Mutations in a minibinder against a Vibrio DUF4123 domain-containing protein

Our target is a DUF4123 domain-containing protein from Vibrio: MALVLVQIVLVIRGHLMNNFWIVVDTVRIPDALKQLKMIAVLETVLPLYAGSDFDYLIEQSPLVINLGSDGTILEKWRTWSLFDSSSVIFTMDAEVDQYQLLDHLQALLTVKIEQTEFLFRFYTNVLWQQVAADLNHEDMATILGPASRLYWVDSSQNVQSFHKVHDKEKMQEKADETRPYHLTSSIFKQWV

Our starting binder is this 63-residue design: LSRFVDPDIPDEELTGEERALRRLIRRIDRALFKVFKMNPKAGEVELKDFDKMIDKEVAKVFQ

The predicted pose of the binder on its target:
């Protein structure tokens, strides 16, 4: 009886717990891993390019790093030199497979806007400063994939974010897995 | 399989040919780092233009 109750509580807590996944540009921040270890316990470190079409660029790969579930990391992150311009943070349910996130982020490196393919450096804060306010709901869902929220630091060192907008009639729709990913917000037309 | 890419193997433990390959890879890596630094602000790089930047900078290694 007690073991069943403990199992139910652990399932509920796991379902509500989100991890903070940083994606950091290691070209801009060569010692990013060393610096992050000084402020957080690093649970998982994944090279973004590993096993993808960008694998040949592995030495220039951003890192995808699980920082755990403590949201106070955002306060340290927002004023941290170079990280505030060269990294972003995704949140994801702790129960979601980390390789589902990695596969998604690898696919997000190249997006199609109309008939043109772009290198999409989603881990740069300047990108989100330029486009986030004008994203449609479809593009928000494409960008987030299995993640619940994306954080970036704006030019005033404030933490900004967007999350999936829940459709009133679609409760648990699977993400579109069609590759390449398409972005359709009108803000992206000026790139073409 | 390839000892010259394993960072835990020092140059002293490599053959001359393996050391030459390690040096070539390092030169290619430096060229690639230059490409990644040329446009730090934009999510506006077409994939074909990125591929051209890569090809251009890597070709200089073999000149």
């Amino acid at each position: 009886m007690a073991l069943v109750l403990v199992q139910i509580v652990l399932v509920i807590r796991g379902h509500l717990m989100n991890n903070f996944w940083i994606v950091v540009d290691t070209v801009r921040i060569p010692d990013a891993l060393k610096q992050l270890k000084m402020i957080a316990v690093l649970e998982t470190v994944l090279p973004l390019y590993a096993g993808s079409d960008f694998d040949y660029l592995i030495e220039q790969s951003p890192l995808v790093i699980n920082l755990g579930s403590d949201g106070t990391i955002l306060e340290k992150w927002r004023t941290w030199s170079l990280f505030d311009s060269s990294s972003v943070i995704f949140t994801m349910d702790a129960e979601v497979d980390q390789y589902q996130l990695l596969d998604h982020l690898q696919a997000l490196l190249t997006v199609k806007i109309e008939q043109t393919e772009f290198l999409f450096r989603f881990y740069t804060n300047v990108l989100w400063q330029q486009v986030a306010a004008d994203l449609n709901h479809e593009d928000m869902a494409t960008i987030l994939g299995p993640a619940s929220r994306l954080y970036w630091v704006d030019s005033s060192q404030n933490v900004q974010s967007f999350h999936k907008v829940h459709d009133k009639e679609k409760m648990q729709e699977k993400a579109d897995e069609t590759r390449p990913y398409h972005l359709t917000s009108s803000i992206f037309k000026q790139w073409v | 399989l390839s000892r010259f890419v394993d960072p835990d193997i020092p140059d002293e433990e490599l053959t001359g040919e393996e050391r030459a390959l390690r040096r070539l890879i390092r030169r290619i890596d430096r060229a690639l780092f230059k490409v990644f630094k040329m446009n730090p602000k934009a999510g506006e790089v077409e994939l074909k233009d990125f591929d051209k930047m890569i090809d251009k900078e890597v070709a200089k290694v073999f000149q």

Nothing here is measured in a lab: the structures are predictions, and each effect is judged from the computed interface.

We begin with P40->K, in the loop between the binder's helices, and the predicted effect is strongly negative. The proline only grazes target R28, R121 and T124, yet with lysine the binder has no reliable placement. Perhaps proline's rigid ring shapes the loop, or a positive charge is unwelcome near the target's arginines. The starting design remains the current lead.

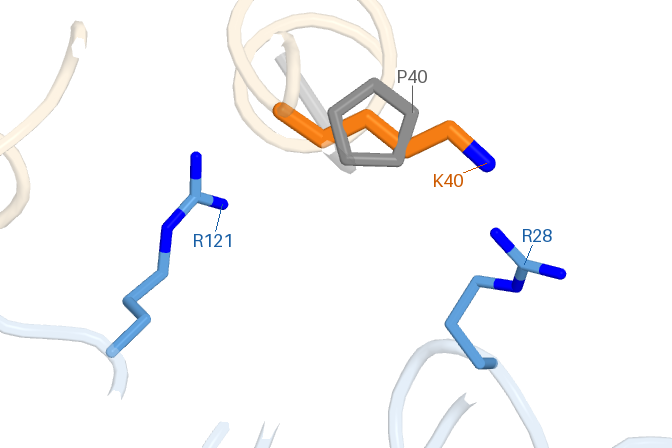
P40->K overlaid on the earlier pose, with the old side chain in gray, the new one in orange, and target R28 and R121 in blue. Each close-up shows one of several predicted models, with close polar atoms joined by dashes; the description keeps to bonds found in a majority of the models.

Further along that loop, we have E46->D. The modelled interface deteriorates sharply. Glutamate lies against target T116 and F118, both in a strand, whereas the aspartate candidate cannot be positioned with confidence. Since the charge is the same, the likely issue is reach: aspartate is shorter by a methylene group. We keep E46.

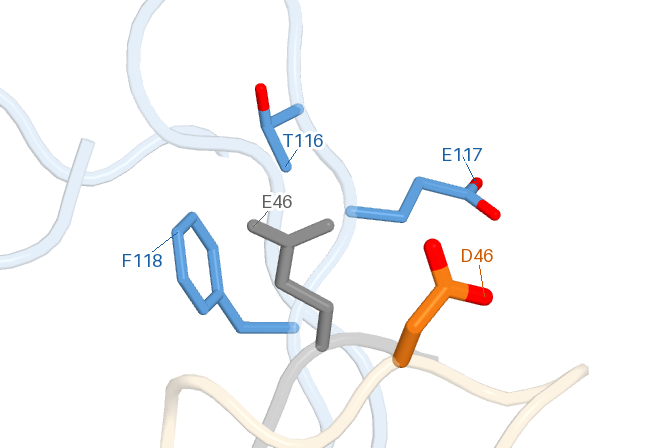
Binder E46->D beside target T116, E117 and F118.

Now take D29->Y, in the binder's first helix. Its predicted effect is large and negative. The aspartate rests against target E59, so you might expect that removing a like charge would help. Instead the predicted complex becomes uncertain, and the old contacts do not tell us why. D29 stays.

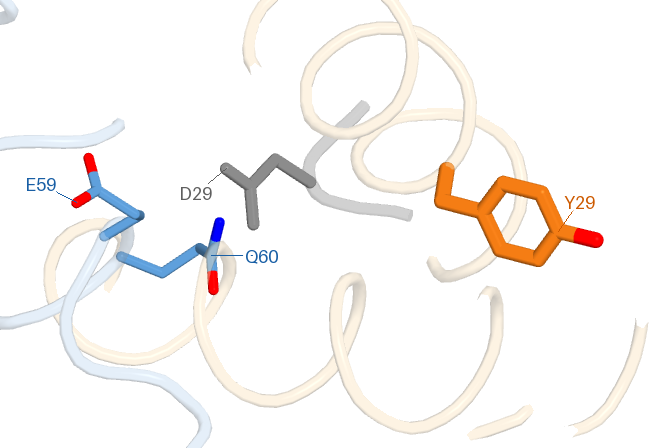
Binder D29->Y overlaid on the earlier pose, with target E59 and Q60.

In the binder's second helix, I54->K makes the modelled interface deteriorate badly. Isoleucine only brushes target Y56 and L57, and lysine leaves no trustworthy arrangement to inspect. A charge may be poorly suited to that hydrophobic patch, or isoleucine may support the binder's own fold. The current lead is unchanged.

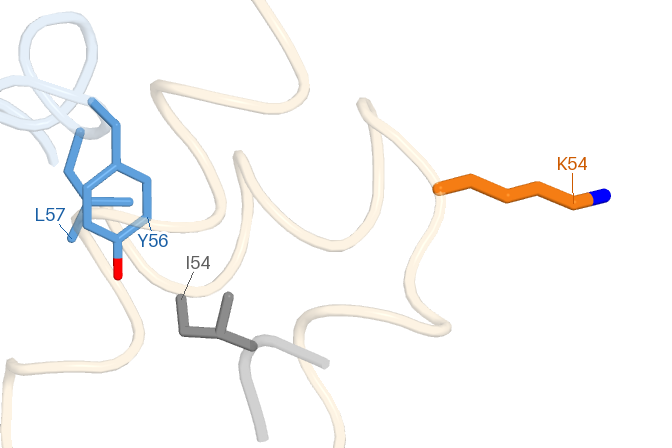
Binder I54->K overlaid on the earlier pose, with target Y56 and L57.

Back in the first helix, the next candidate carries F33->Y, and the predicted effect is negative. Phenylalanine sits against target V27 and Q60. Tyrosine adds just a hydroxyl at the tip of the ring, but the binder's position becomes doubtful, so there may be little room for a longer aromatic group. We set it aside.

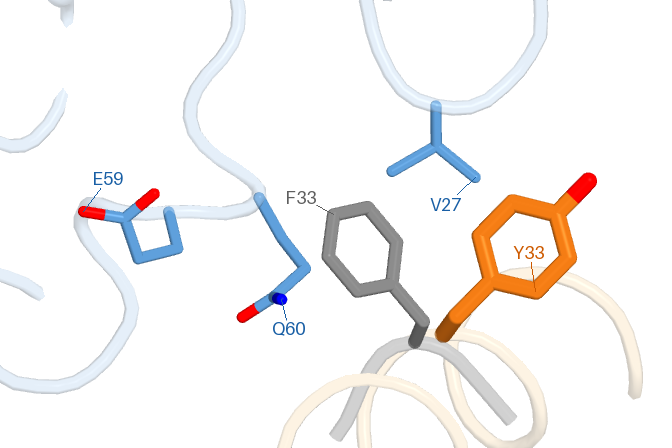
Binder F33->Y near target V27, E59 and Q60.

What about D29->S, on the same helix? Here the modelled interface deteriorates greatly. Serine replaces the acid touching target E59 with something small and neutral, and no dependable complex emerges. In the starting design, then, removing that apparent repulsion helps with neither a large replacement nor a small one. We retain aspartate.

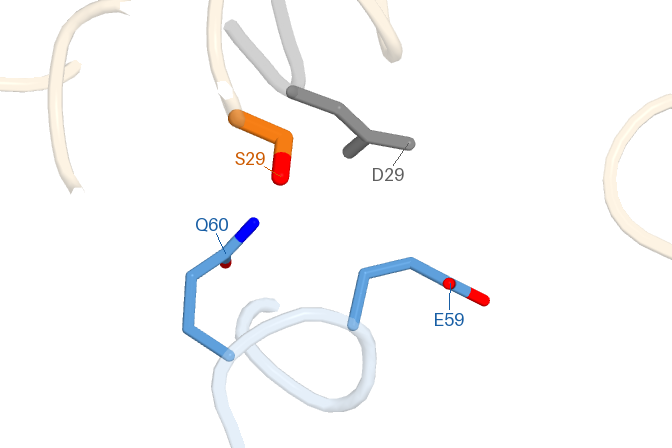
Binder D29->S overlaid on the earlier pose, with target E59 and Q60.

With F33->H, also in the first helix, the predicted effect is positive. Histidine keeps phenylalanine's contacts with target V27 and Q60 and adds a hydrogen bond to Q60. Nearby, binder D29 no longer holds its charge close to target E59. A compact ring with polar nitrogens plausibly suits a spot shared by a valine and a glutamine. This candidate becomes the current lead.

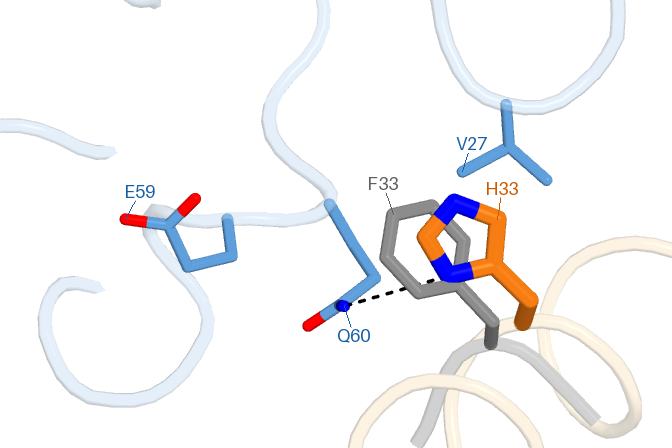
Binder F33->H near target V27, E59 and Q60.

On that background we make the neighboring mutation, L32->H, and the modelled interface deteriorates severely. Leucine leans on target L57 and Q60, while histidine leaves the docking unresolved. One reading is that this version of the binder depends on leucine's hydrophobic contact. The current lead keeps L32.

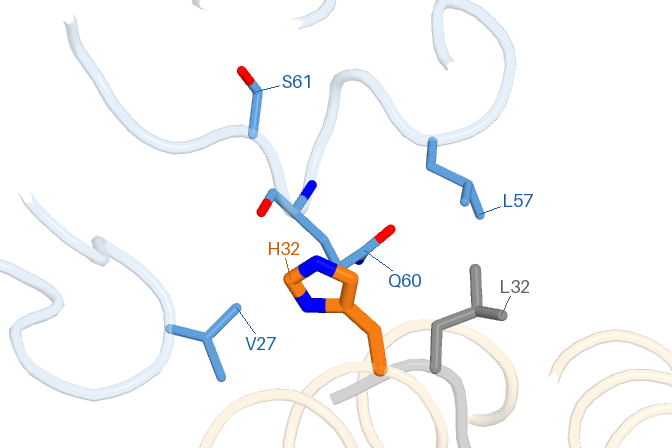
Binder L32->H overlaid on the earlier pose, with target V27, L57, Q60 and S61.

Moving to the loop, we make N39->I, and the modelled interface improves. In the current lead, asparagine hydrogen-bonds to target R28. Isoleucine instead rests against target R121, whose long side chain offers some nonpolar surface. Binder P40 and G43 gain backbone hydrogen bonds to R121, and binder E44 comes against target F118.

There is a trade, because binder L32 and H33 both lose touch with target Q60, and the histidine's hydrogen bond goes too. A better seated loop apparently outweighs those losses. We carry I39 forward along with H33.

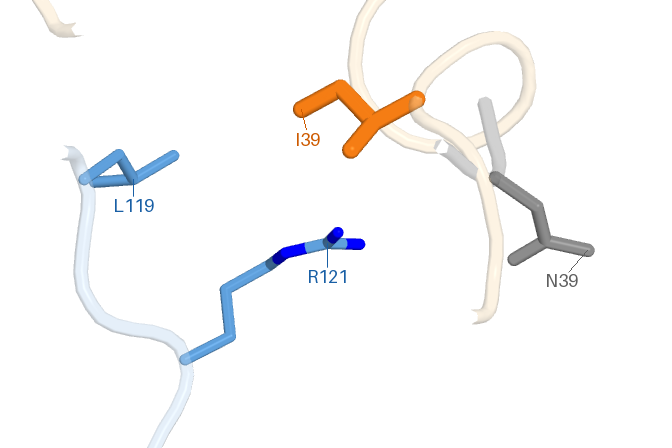
Binder N39->I with target L119 and R121, the old binder overlaid on the new pose.

Next comes V45->A, in the same loop, with a strongly negative predicted effect. Valine hydrogen-bonds to target L119, main chain to main chain. Alanine could make that bond in principle, yet its complex is unreliable. Valine's branched side chain favors an extended backbone, so it may hold this segment in shape for pairing with the target strand. We keep V45.

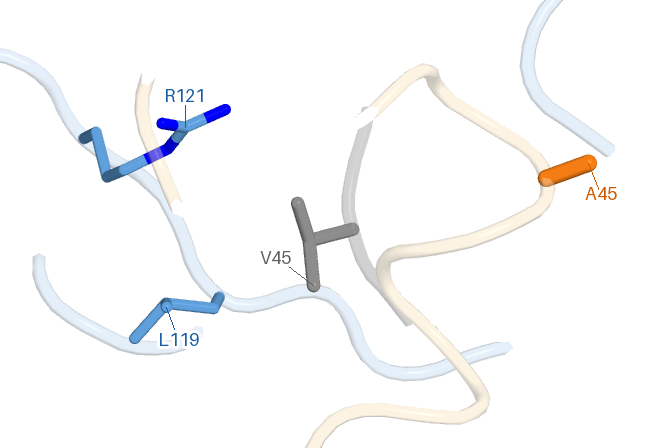
Binder V45->A overlaid on the earlier pose, with target L119 and R121.

At the start of the second helix, L47->K leaves the modelled interface about as good as before. Like leucine, lysine touches target T110 and E117 and pairs with the backbone of E117. It also reaches target F54, and binder K41 gains a backbone hydrogen bond to target T124. Lysine's carbon chain probably stands in for leucine, but the added contacts bring no clear benefit, and L47 stays.

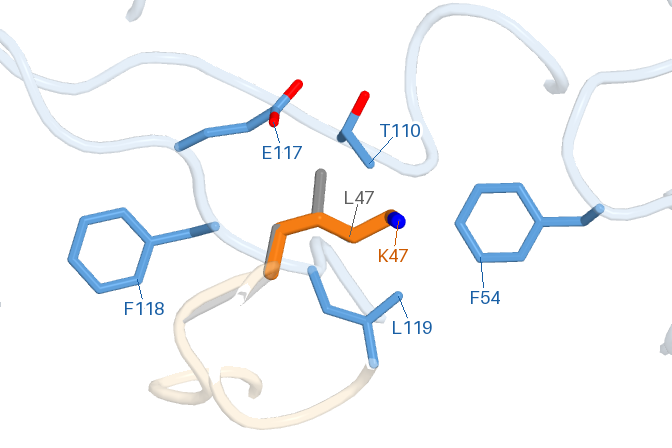
Binder L47->K among target F54, T110, E117, F118 and L119.

One turn along that helix is F50->D, whose predicted effect is heavily negative. Phenylalanine lies against target L57 and L119, and with aspartate the binder finds no convincing position. Exchanging a broad nonpolar ring for a short acid probably removes a hydrophobic anchor. The current lead retains F50.

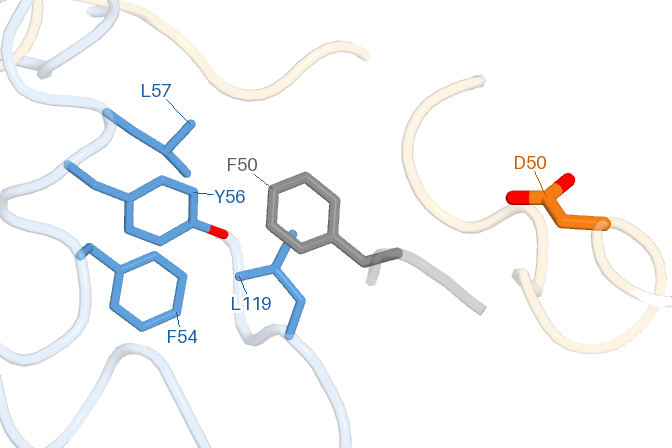
Binder F50->D overlaid on the earlier pose, with target F54, Y56, L57 and L119.

We return to the first helix for H33->M, and the predicted effect is roughly neutral. In the current lead, histidine touches only target V27, while methionine reaches both V27 and Q60. Histidine has no hydrogen bond to lose on this background, which may be why a flexible side chain of similar size does as well. We stay with H33.

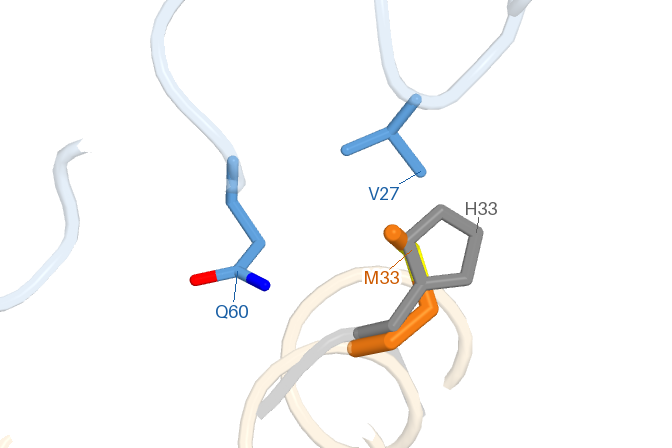
Binder H33->M beside target V27 and Q60.

Consider I54->Y, in the second helix. The modelled interface deteriorates. Tyrosine presses against target Y56 and L57, which isoleucine hardly reaches. Binder L32 also regains target Q60, and binder I39 gains a backbone hydrogen bond to target R28. These added contacts do not explain the decline, though a role for isoleucine in the binder's own packing would fit both this result and the lysine one. I54 remains.

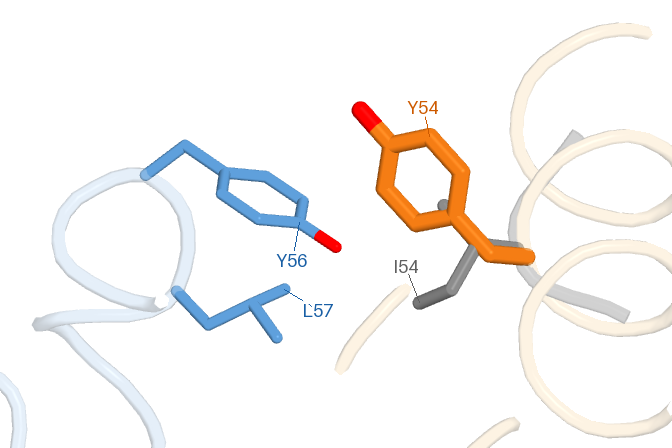
Binder I54->Y beside target Y56 and L57.

Now we make L32->H in the first helix again, with I39 present. The predicted effect is positive. Leucine here touches only target L57, whereas histidine spans Y56, L57 and Q60. Binder H33 recovers its contact and hydrogen bond with Q60, and binder F36 gains a backbone hydrogen bond to target R28.

The only sequence difference from the earlier L32->H candidate is N39->I. Perhaps the reseated loop shifts the helix enough to accommodate a ring. This candidate takes over as the current lead.

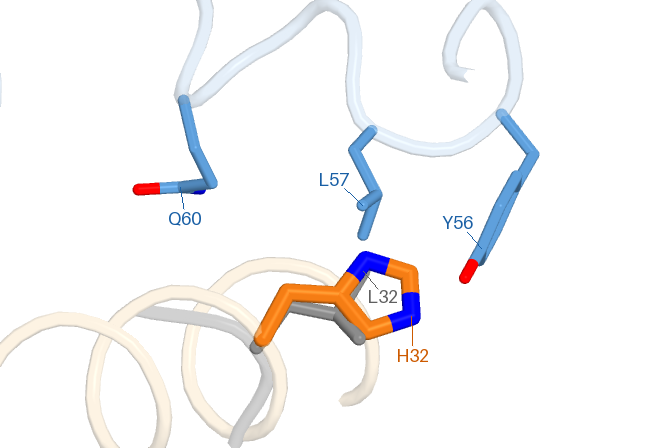
Binder L32->H beside target Y56, L57 and Q60.

On this background we revisit D29->Y, in the same helix, and the modelled interface holds about steady. Aspartate is again close to the like charge of target E59, touching it and making a backbone hydrogen bond to target Q60. Tyrosine keeps the contact and the bond without the charge. So a mutation that is very costly in the starting design is tolerated here, possibly because the surrounding interface is better supported. We keep D29.

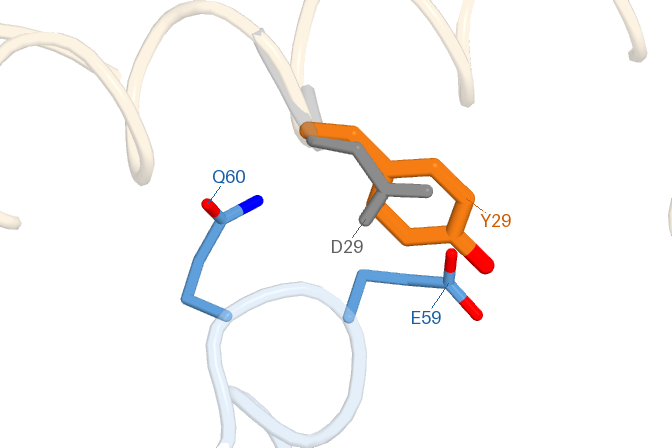
Binder D29->Y beside target E59 and Q60.

The best design overall combines L32->H, F33->H and N39->I. Its interface is confidently predicted and ranks far above that of the start.

Here is its sequence: LSRFVDPDIPDEELTGEERALRRLIRRIDRAHHKVFKMIPKAGEVELKDFDKMIDKEVAKVFQ

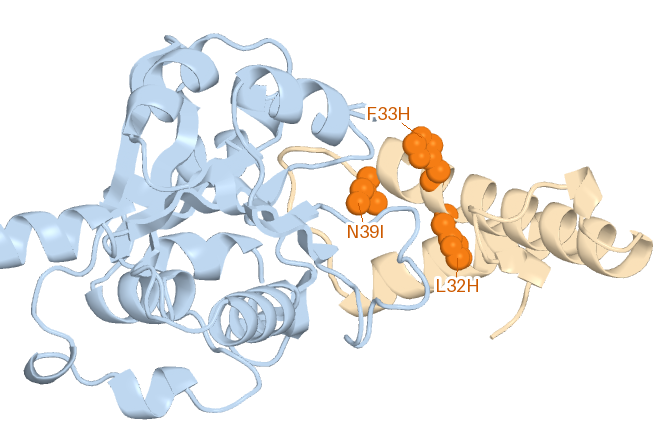
The whole final complex, with the target in pale blue, the binder in pale orange, and the side chains from L32->H, F33->H and N39->I as orange spheres.

So what does this target want from a binder? On the first helix, the predictions favor side chains that cover target V27, Y49, Y56, L57 and Q60. Binder F36 supplies a broad hydrophobic ring, while H32 and H33 supply compact polar ones. Histidine at 32 is favored only in the candidate that also has I39. At 33, methionine is comparable where tested, and tyrosine is disfavored.

In the binder's loop, the predictions favor nonpolar I39 and rigid P40 at target R121, branched V45 pairing with the backbone of target L119, and the full length of E46 against target T116 and F118. On the second helix, they favor a side chain with a substantial carbon portion at 47, either leucine or lysine, a hydrophobic F50 against target L57 and L119, and isoleucine at 54.

They argue against shortening binder residues 45 or 46, against lysine at 40 or 54, and against aspartate at 50 or tyrosine at 54. Removing the charge at 29 brings no predicted gain. More contacts need not mean a better modelled interface, and each mutation has to be judged in the design that carries it.